# Designing a minibinder for FliT

Helical surfaces that mix greasy side chains with charged ones pose a chemical problem: a binder must cover hydrophobic patches without stranding nearby polar groups. Here the surface belongs to flagellar protein FliT from Sporolactobacillus, and the binder has 75 residues in three helices. The structures and binding effects below, however plausible, are computed rather than measured.

Target sequence: MSVQQIYEVTLKLKQCAEQQLSNPSIEIVKNLKTQLDLRQRLIEGLTDNYSPEEKVLGKKIVELNKEINEIMTRGKQNLIEEMNNFRHQKKSLTQYRGYNNALLNQSGSFFDRHE

Starting binder: DEIEKEVKIFKKILKKVLKDIDELIKELEASGSNSKEIIKELKKLKKKLKLYSKDFILMIQKQQKKLEKIVNDNN

Structure prediction before any mutation:
């Protein structure tokens, strides 16, 4: 029962993570929080004794969660790159006062490369 | 532990970048120049950054350890 519920929540989490990576929105963030909080409560209800069927589902859940972690980490890394590009471009713009052209002409380069 | 330290540093940088974006938008709006597209892109970046201010990665990783217990016999 609770392992099945965790599996269903985990499928929803993967869907939310994929949607957030491609088209971020506040609705997806709210769903991520809701599903992560629900999954936390379900996890806290787990016992230490699982049937063979529950172990099969557990394997699927663990693999799905690894995928979710990678998707979310990729989104964060993309954002770090955008932040570094912005910091670099802001520094250049305040020196030369060419805000419009410098930022637009460097498509996809709002951030510096981090070290 | 190392992941928690990285999350804290990330949140500090994120907060500073959000402030800097707001300041730049204000400067561009006050200039009255043809800045509509750059302001649009800055607002788009700000929106994206605010969505990631809730870093769920730590929670996903902590839950991973608990979920592995379903498969493993020793814990």
């Amino acid at each position: 029962m609770s392992v099945q519920q965790i599996y269903e929540v985990t499928l929803k989490l993967k869907q939310c993570a994929e949607q957030q990576l491609s088209n971020p929105s506040i609705e997806i963030v709210k769903n991520l929080k809701t599903q992560l909080d629900l999954r936390q409560r379900l996890i806290e209800g787990l016992t230490d004794n699982y049937s063979p069927e529950e172990k099969v589902l557990g394997k699927k859940i663990v693999e799905l969660n690894k995928e979710i972690n990678e998707i979310m980490t990729r989104g964060k890394q993309n954002l770090i790159e955008e932040m570094n590009n912005f910091r670099h471009q802001k520094k250049s713009l305040t020196q030369y006062r060419g805000y419009n052209n410098a930022l637009l002409n460097q498509s996809g380069s709002f951030f510096d490369r981090h070290e | 532990d190392e992941i928690e330290k990285e999350v804290k540093i990330f949140k500090k940088i994120l907060k500073k970048v959000l402030k800097d974006i707001d300041e730049l938008i204000k400067e561009l709006e006050a200039s009255g120049s043809n800045s509509k597209e750059i302001i649009k892109e800055l607002k788009k970046l700000k929106k994206k950054l605010k969505l990631y201010s809730k870093d769920f990665i730590l929670m996903i990783q902590k839950q991973q350890k608990k979920l592995e217990k379903i498969v493993n016999d020793n814990n």

Each variant is compared with the baseline, the best design so far. Changed residues belong to the binder; their contact partners belong to the target.

## Val17Thr

Problem: Val17, in helix 1, rests against Met83, Phe86 and Arg87. Would you expect threonine to help engage the target?

Solution: Yes, it is predicted to help. Thr17 keeps Met83 and Phe86 and hydrogen-bonds to Arg87, while binder Asp20 gains a salt bridge to that arginine. A valine-sized residue with a hydroxyl probably suits this partly polar spot. This becomes the baseline.

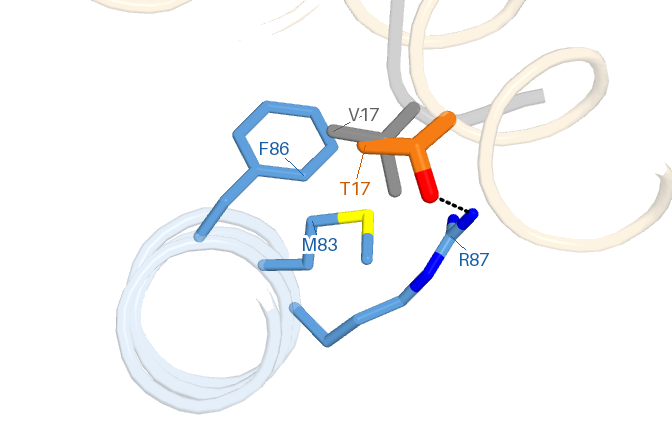
Val17Thr beside Met83, Phe86 and Arg87, with the old side chain gray, the new one orange and target residues blue. The close-ups each come from a single predicted structure, whose polar contacts are dashed; a bond that most other predictions lack is treated as absent in the text.

## Val71Phe

Problem: Val71, in helix 3, touches Gly58 and Lys59. Suppose phenylalanine were present. Would binding be poorer?

Solution: No, it is predicted to be about as good. The ring reaches Val3, Leu46, Tyr50 and Gly58, but binder Ile70 loses Gly58, so contacts may simply be traded. The baseline stands.

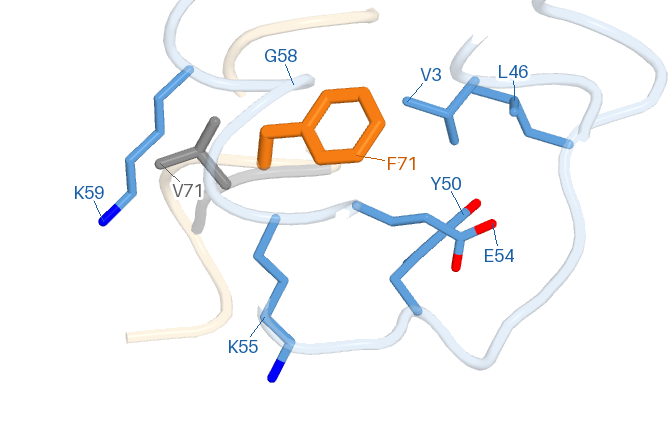
Val71Phe with target Val3, Leu46, Tyr50, Gly58 and Lys59.

## Ile38Met

Problem: Ile38, in helix 2, has no steady partner. Should you prioritize Ile38Met?

Solution: There is no particular reason to, since predicted binding is unchanged. Methionine reaches Leu93, apparently too peripheral a contact to matter. Ile38 stays.

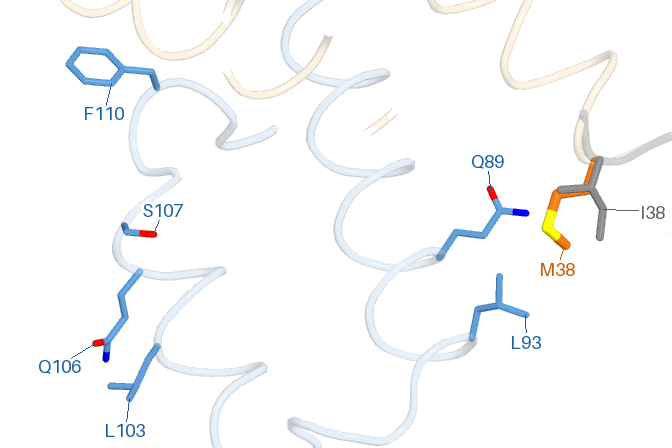
Ile38Met with target Gln89, Leu93 and Phe110.

## Lys48Gln and Leu67Phe

Problem: Lys48, in helix 2, forms a salt bridge with Glu82; Leu67, in helix 3, contacts Ile43, Ile61 and Asn65. How do these changes alter recognition?

Solution: Predicted recognition worsens greatly. The binder shifts, Gln48 trades Glu82 for a hydrogen bond to Gln20, and Phe67 additionally reaches Ile6 and Arg39. The lost charge pair or the bulky ring could be responsible. Neither is kept.

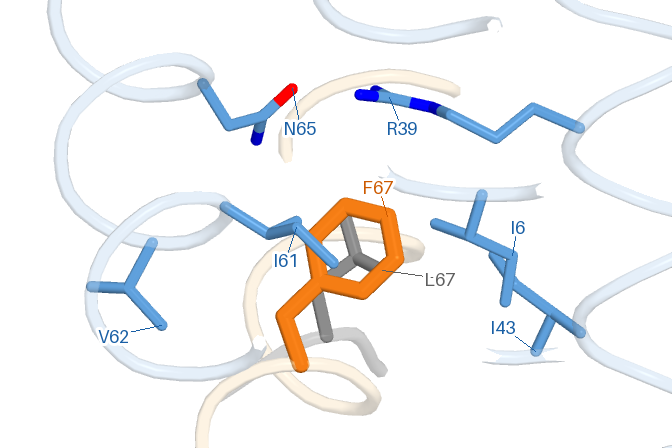
Leu67Phe with target Ile6, Arg39, Ile43, Ile61 and Asn65.

## Leu49Phe and Ile60Phe

Problem: Leu49, in helix 2, touches Leu79 and Met83. Ile60, in helix 3, sits among Leu36, Ile68, Asn69 and Met72. Does this variant gain or lose affinity?

Solution: It loses predicted affinity and is dropped. Phe49 adds Glu82 and Phe60 adds Arg39, but the backbone hydrogen bond to Asn65 disappears, as does binder Thr17's bond to Arg87. One or both rings may be too large.

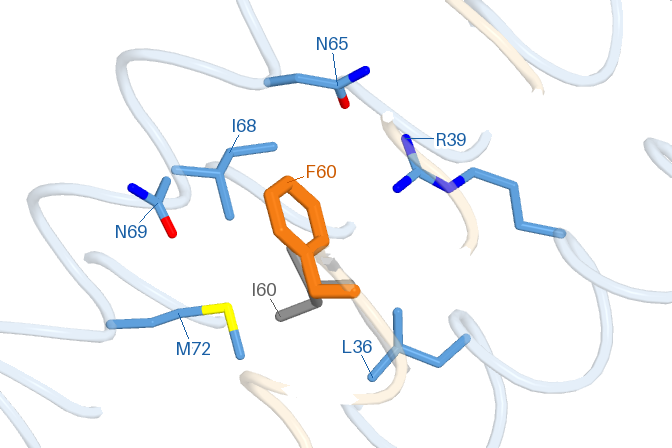
Ile60Phe with target Leu36, Arg39, Asn65, Ile68, Asn69 and Met72.

## Ser33Lys

Problem: Ser33 lies in a loop without steady target contact. What binding consequence is expected from Ser33Lys?

Solution: None. Lysine also finds no partner, which probably explains the indifference. Ser33 stays.

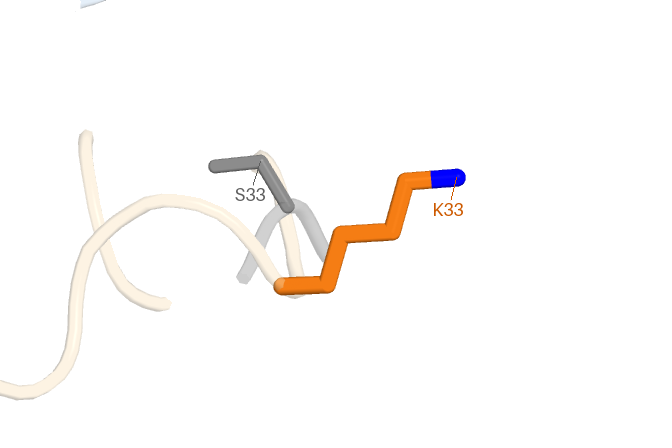
Ser33Lys, with the old binder overlaid on the new pose and no target residue near enough to draw.

## Glu27Gln and Glu68Asp

Problem: Glu27, in helix 1, has no steady partner; Glu68, in helix 3, touches Val62. Would you expect these changes to help engagement?

Solution: No, predicted engagement seems unaffected. Gln27 remains free and the shorter Asp68 only grazes Val62, suggesting that contact matters little. The baseline stands.

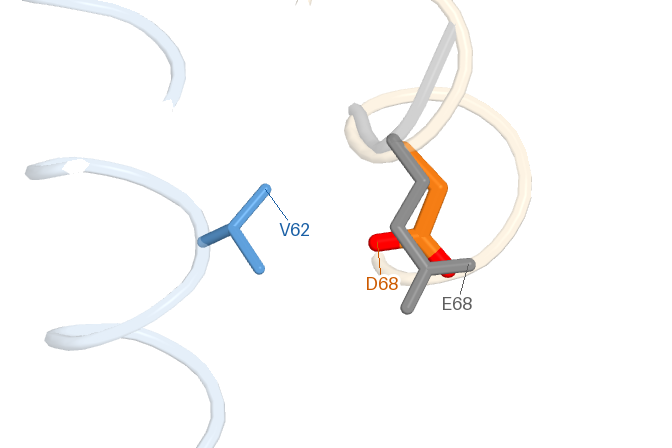
Glu68Asp beside target Val62.

## Val71Ala

Problem: Suppose alanine replaced Val71 against Gly58 and Lys59. Would binding be poorer?

Solution: No, it is predicted to hold steady. Alanine keeps both contacts. With phenylalanine also tolerated, size seems unimportant here. Val71 stays.

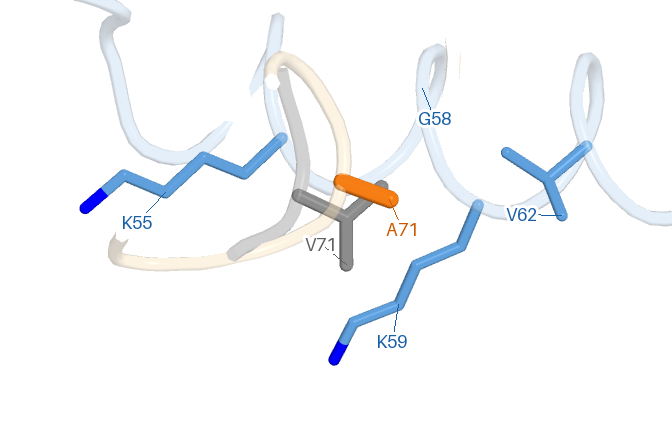
Val71Ala with target Lys55, Gly58, Lys59 and Val62.

## Phe10Trp and Leu14Ile

Problem: In helix 1, Phe10 contacts Lys76, Ile80 and Met83, and Leu14 touches Met83. Should you prioritize this pair of changes?

Solution: Yes, predicted binding rises. Trp10 keeps those partners and adds Leu79, while Ile14 only brushes Leu79 and Met83. The larger ring may cover the hydrophobic patch better, though neither change is tested alone. Both enter the baseline.

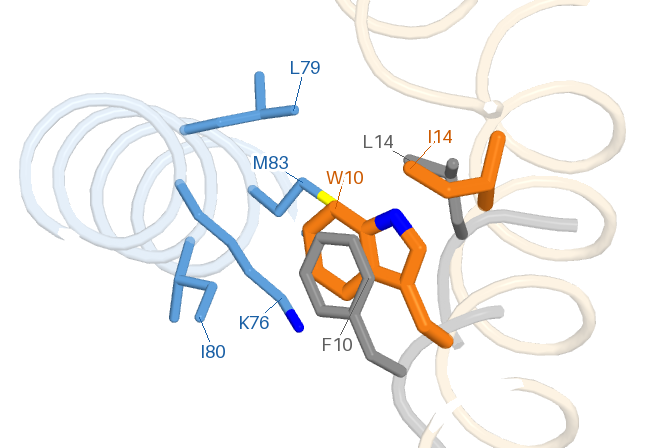
Phe10Trp and Leu14Ile with target Lys76, Leu79, Ile80 and Met83.

## Tyr52Asn and Lys54Gly

Problem: Tyr52, in a loop, lies against Gly75 and Leu79; Lys54, in helix 3, touches Lys33. How do these changes alter recognition?

Solution: Predicted recognition is unchanged. Asn52 keeps Leu79 and Gly54 grazes Lys76. Binder Leu51 gains a backbone hydrogen bond to Gln20, perhaps offsetting binder Asp55's lost salt bridge with Lys76. Neither change is kept.

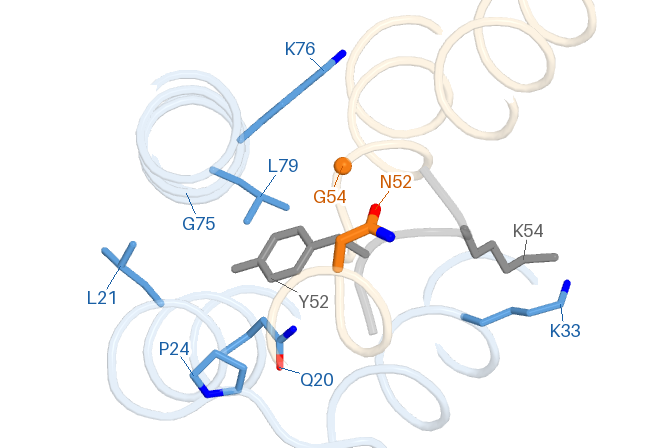
Tyr52Asn and Lys54Gly with target Gln20, Lys33, Gly75, Lys76 and Leu79.

## Leu42Val and Leu51Tyr

Problem: In helix 2, Leu42 touches Phe86, while Leu51 meets Pro24, Ser25, Ile26 and Val29. Does this variant gain or lose affinity?

Solution: It loses predicted affinity and is dropped. Val42 still reaches Phe86, but Tyr51 misses Val29. The ring may fit poorly, or the shorter valine may cover Phe86 less well.

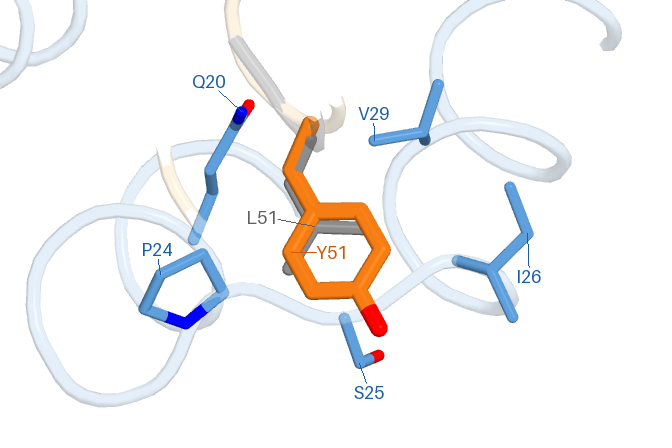
Leu51Tyr with target Gln20, Pro24, Ser25, Ile26 and Val29.

## Ile13Glu and Asp20Ser

Problem: In helix 1, Ile13 touches Met83; Asp20 contacts Phe86 and Lys90 and pairs with Arg87. What binding consequence is expected?

Solution: Improvement. Glu13 forms a salt bridge with Lys76, and Ser20 hydrogen-bonds to Arg87. Binder Trp10 moves from Leu79, Ile80 and Met83 to Met72 and Thr73. The new charge pair may favor this arrangement, but the changes' contributions are not separated here. Both enter the baseline.

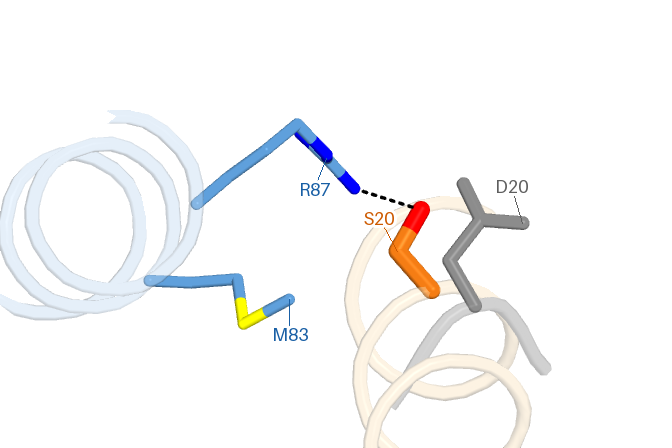
Asp20Ser with target Met83 and Arg87, the old binder overlaid on the new pose.

## Glu13Lys

Problem: Glu13 pairs with Lys76. Would you expect lysine to help engagement?

Solution: No, it is predicted to hinder engagement severely. Lys13 merely grazes Ile80, and binder Trp10 loses Met72. The likely cause is replacing attraction to Lys76 with repulsion. Glu13 stays.

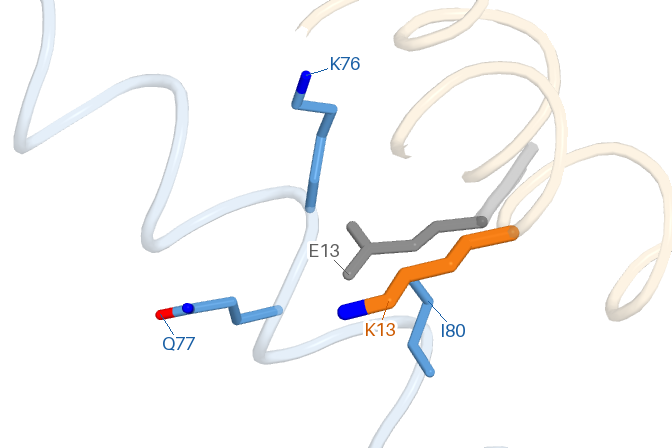
Glu13Lys with target Lys76, Gln77 and Ile80.

## Glu13Asp

Problem: Suppose aspartate replaced Glu13 opposite Lys76. Would binding be poorer?

Solution: No, predicted binding is about as good. The salt bridge survives, suggesting that charge matters more than length. The baseline stands.

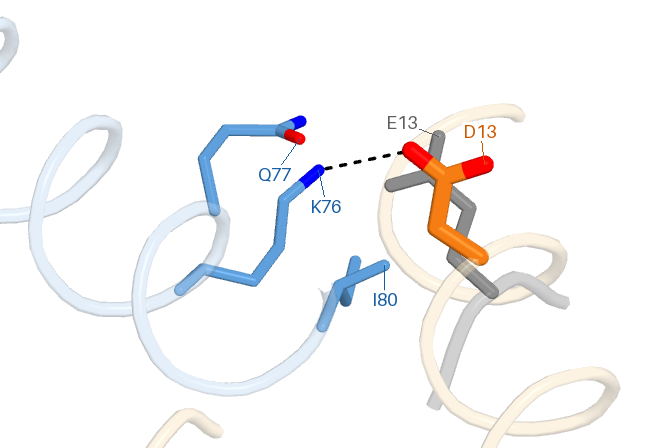
Glu13Asp with target Lys76, Gln77 and Ile80.

## Ile21Val and Gln61Ile

Problem: Ile21, in helix 1, touches Met83; Gln61, in helix 3, hydrogen-bonds to Asn69. Should you prioritize these changes?

Solution: Not particularly, as predicted binding is unchanged. Val21 keeps Met83, while Ile61 only brushes Asn69, so that hydrogen bond appears dispensable. Neither is kept.

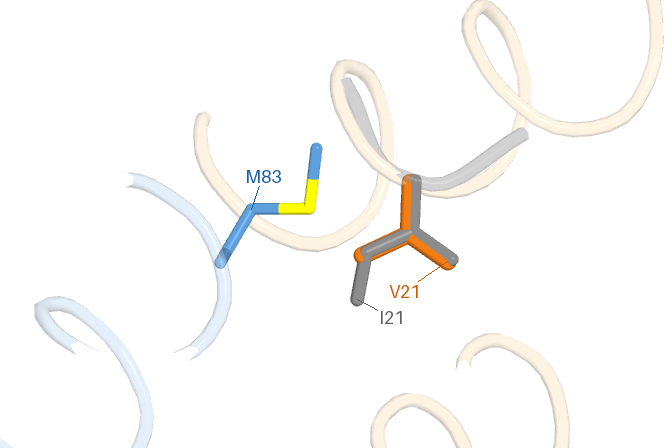
Ile21Val beside target Met83.

## Tyr52Leu

Problem: Tyr52 now hydrogen-bonds to Gln20's backbone and contacts Pro24, Met72, Gly75, Lys76 and Leu79. How does leucine alter recognition?

Solution: Predicted recognition worsens greatly. Leu52 retains only Lys76 and Leu79, and binder Leu51 also loses its backbone bond to Gln20. Tyrosine's reach and hydroxyl probably anchor this loop. Asparagine's earlier tolerance came alongside Lys54Gly, on a baseline where tyrosine was less engaged. Tyr52 stays.

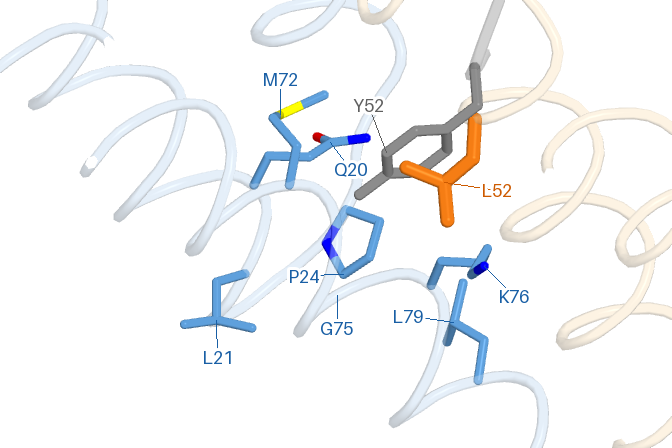
Tyr52Leu with target Gln20, Pro24, Met72, Gly75, Lys76 and Leu79.

## Leu42Glu and Gln64Met

Problem: Leu42 touches Phe86; Gln64, in helix 3, hydrogen-bonds to Asn65. Does this variant gain or lose affinity?

Solution: It loses predicted affinity and is dropped. Glu42 puts a charge against Phe86, and Met64 contacts Val62, Asn65 and Lys66 without hydrogen bonding. Binder Glu13 also loses its salt bridge. Either mismatch in polarity could contribute.

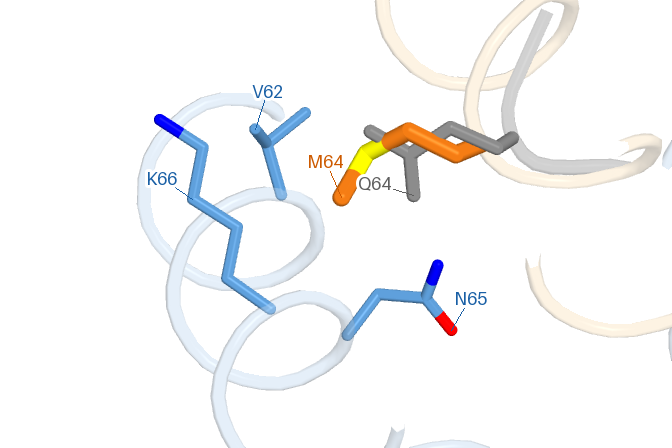
Gln64Met with target Val62, Asn65 and Lys66.

## Gln63Tyr

Problem: Gln63, in helix 3, touches Ile43 and hydrogen-bonds to Arg39, Gln40 and Leu36's backbone. What binding consequence is expected from tyrosine?

Solution: Decline. Tyr63 bonds to Gln40 and Glu44 but loses Leu36 and Arg39. Glutamine's amide probably fits this polar network better than a rigid ring. Gln63 stays.

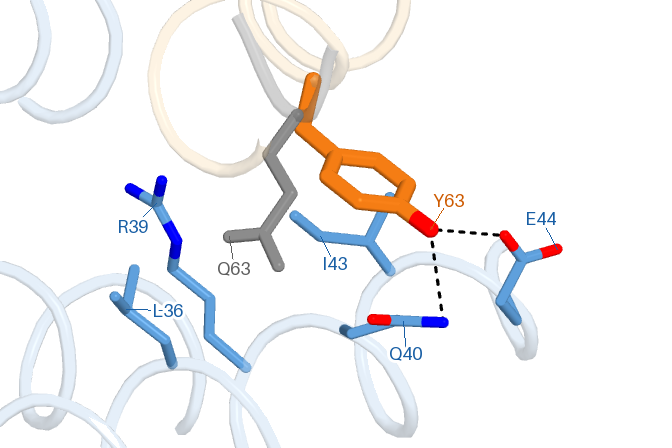
Gln63Tyr with target Leu36, Arg39, Gln40, Ile43 and Glu44.

## The final design

The best design carries Phe10Trp, Ile13Glu, Leu14Ile, Val17Thr and Asp20Ser, all in helix 1. It is predicted to bind far better than the start, with a confidently modelled interface.

Final binder: DEIEKEVKIWKKEIKKTLKSIDELIKELEASGSNSKEIIKELKKLKKKLKLYSKDFILMIQKQQKKLEKIVNDNN

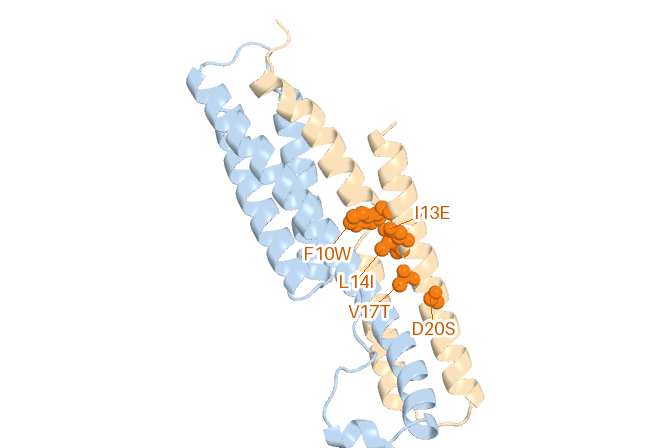
The final complex, with the target pale blue, the binder pale orange and changed side chains as orange spheres.

## What FliT wants from a binder

Along binder helix 1, the predictions favor an acid at 13 facing target Lys76 and threonine at 17. Tryptophan at 10 with isoleucine at 14 also fares well, as does serine at 20 near Arg87, though these are tested only in pairs.

Elsewhere they favor keeping tyrosine at 52 reaching Gln20's backbone and glutamine at 63 against Arg39 and Gln40. Aliphatic residues at binder 42, 49, 51, 60 and 67 cover the target's hydrophobic patches. Binder positions 33, 38 and 71 seem forgiving.

The predictions disfavor lysine at 13, leucine at 52 and tyrosine at 63. Paired changes also counsel caution over aromatic rings at 49, 51, 60 or 67, replacing Leu42, and giving up Lys48 or Gln64. Matching charge and hydrogen-bonding partners appears more reliable than simply adding bulk.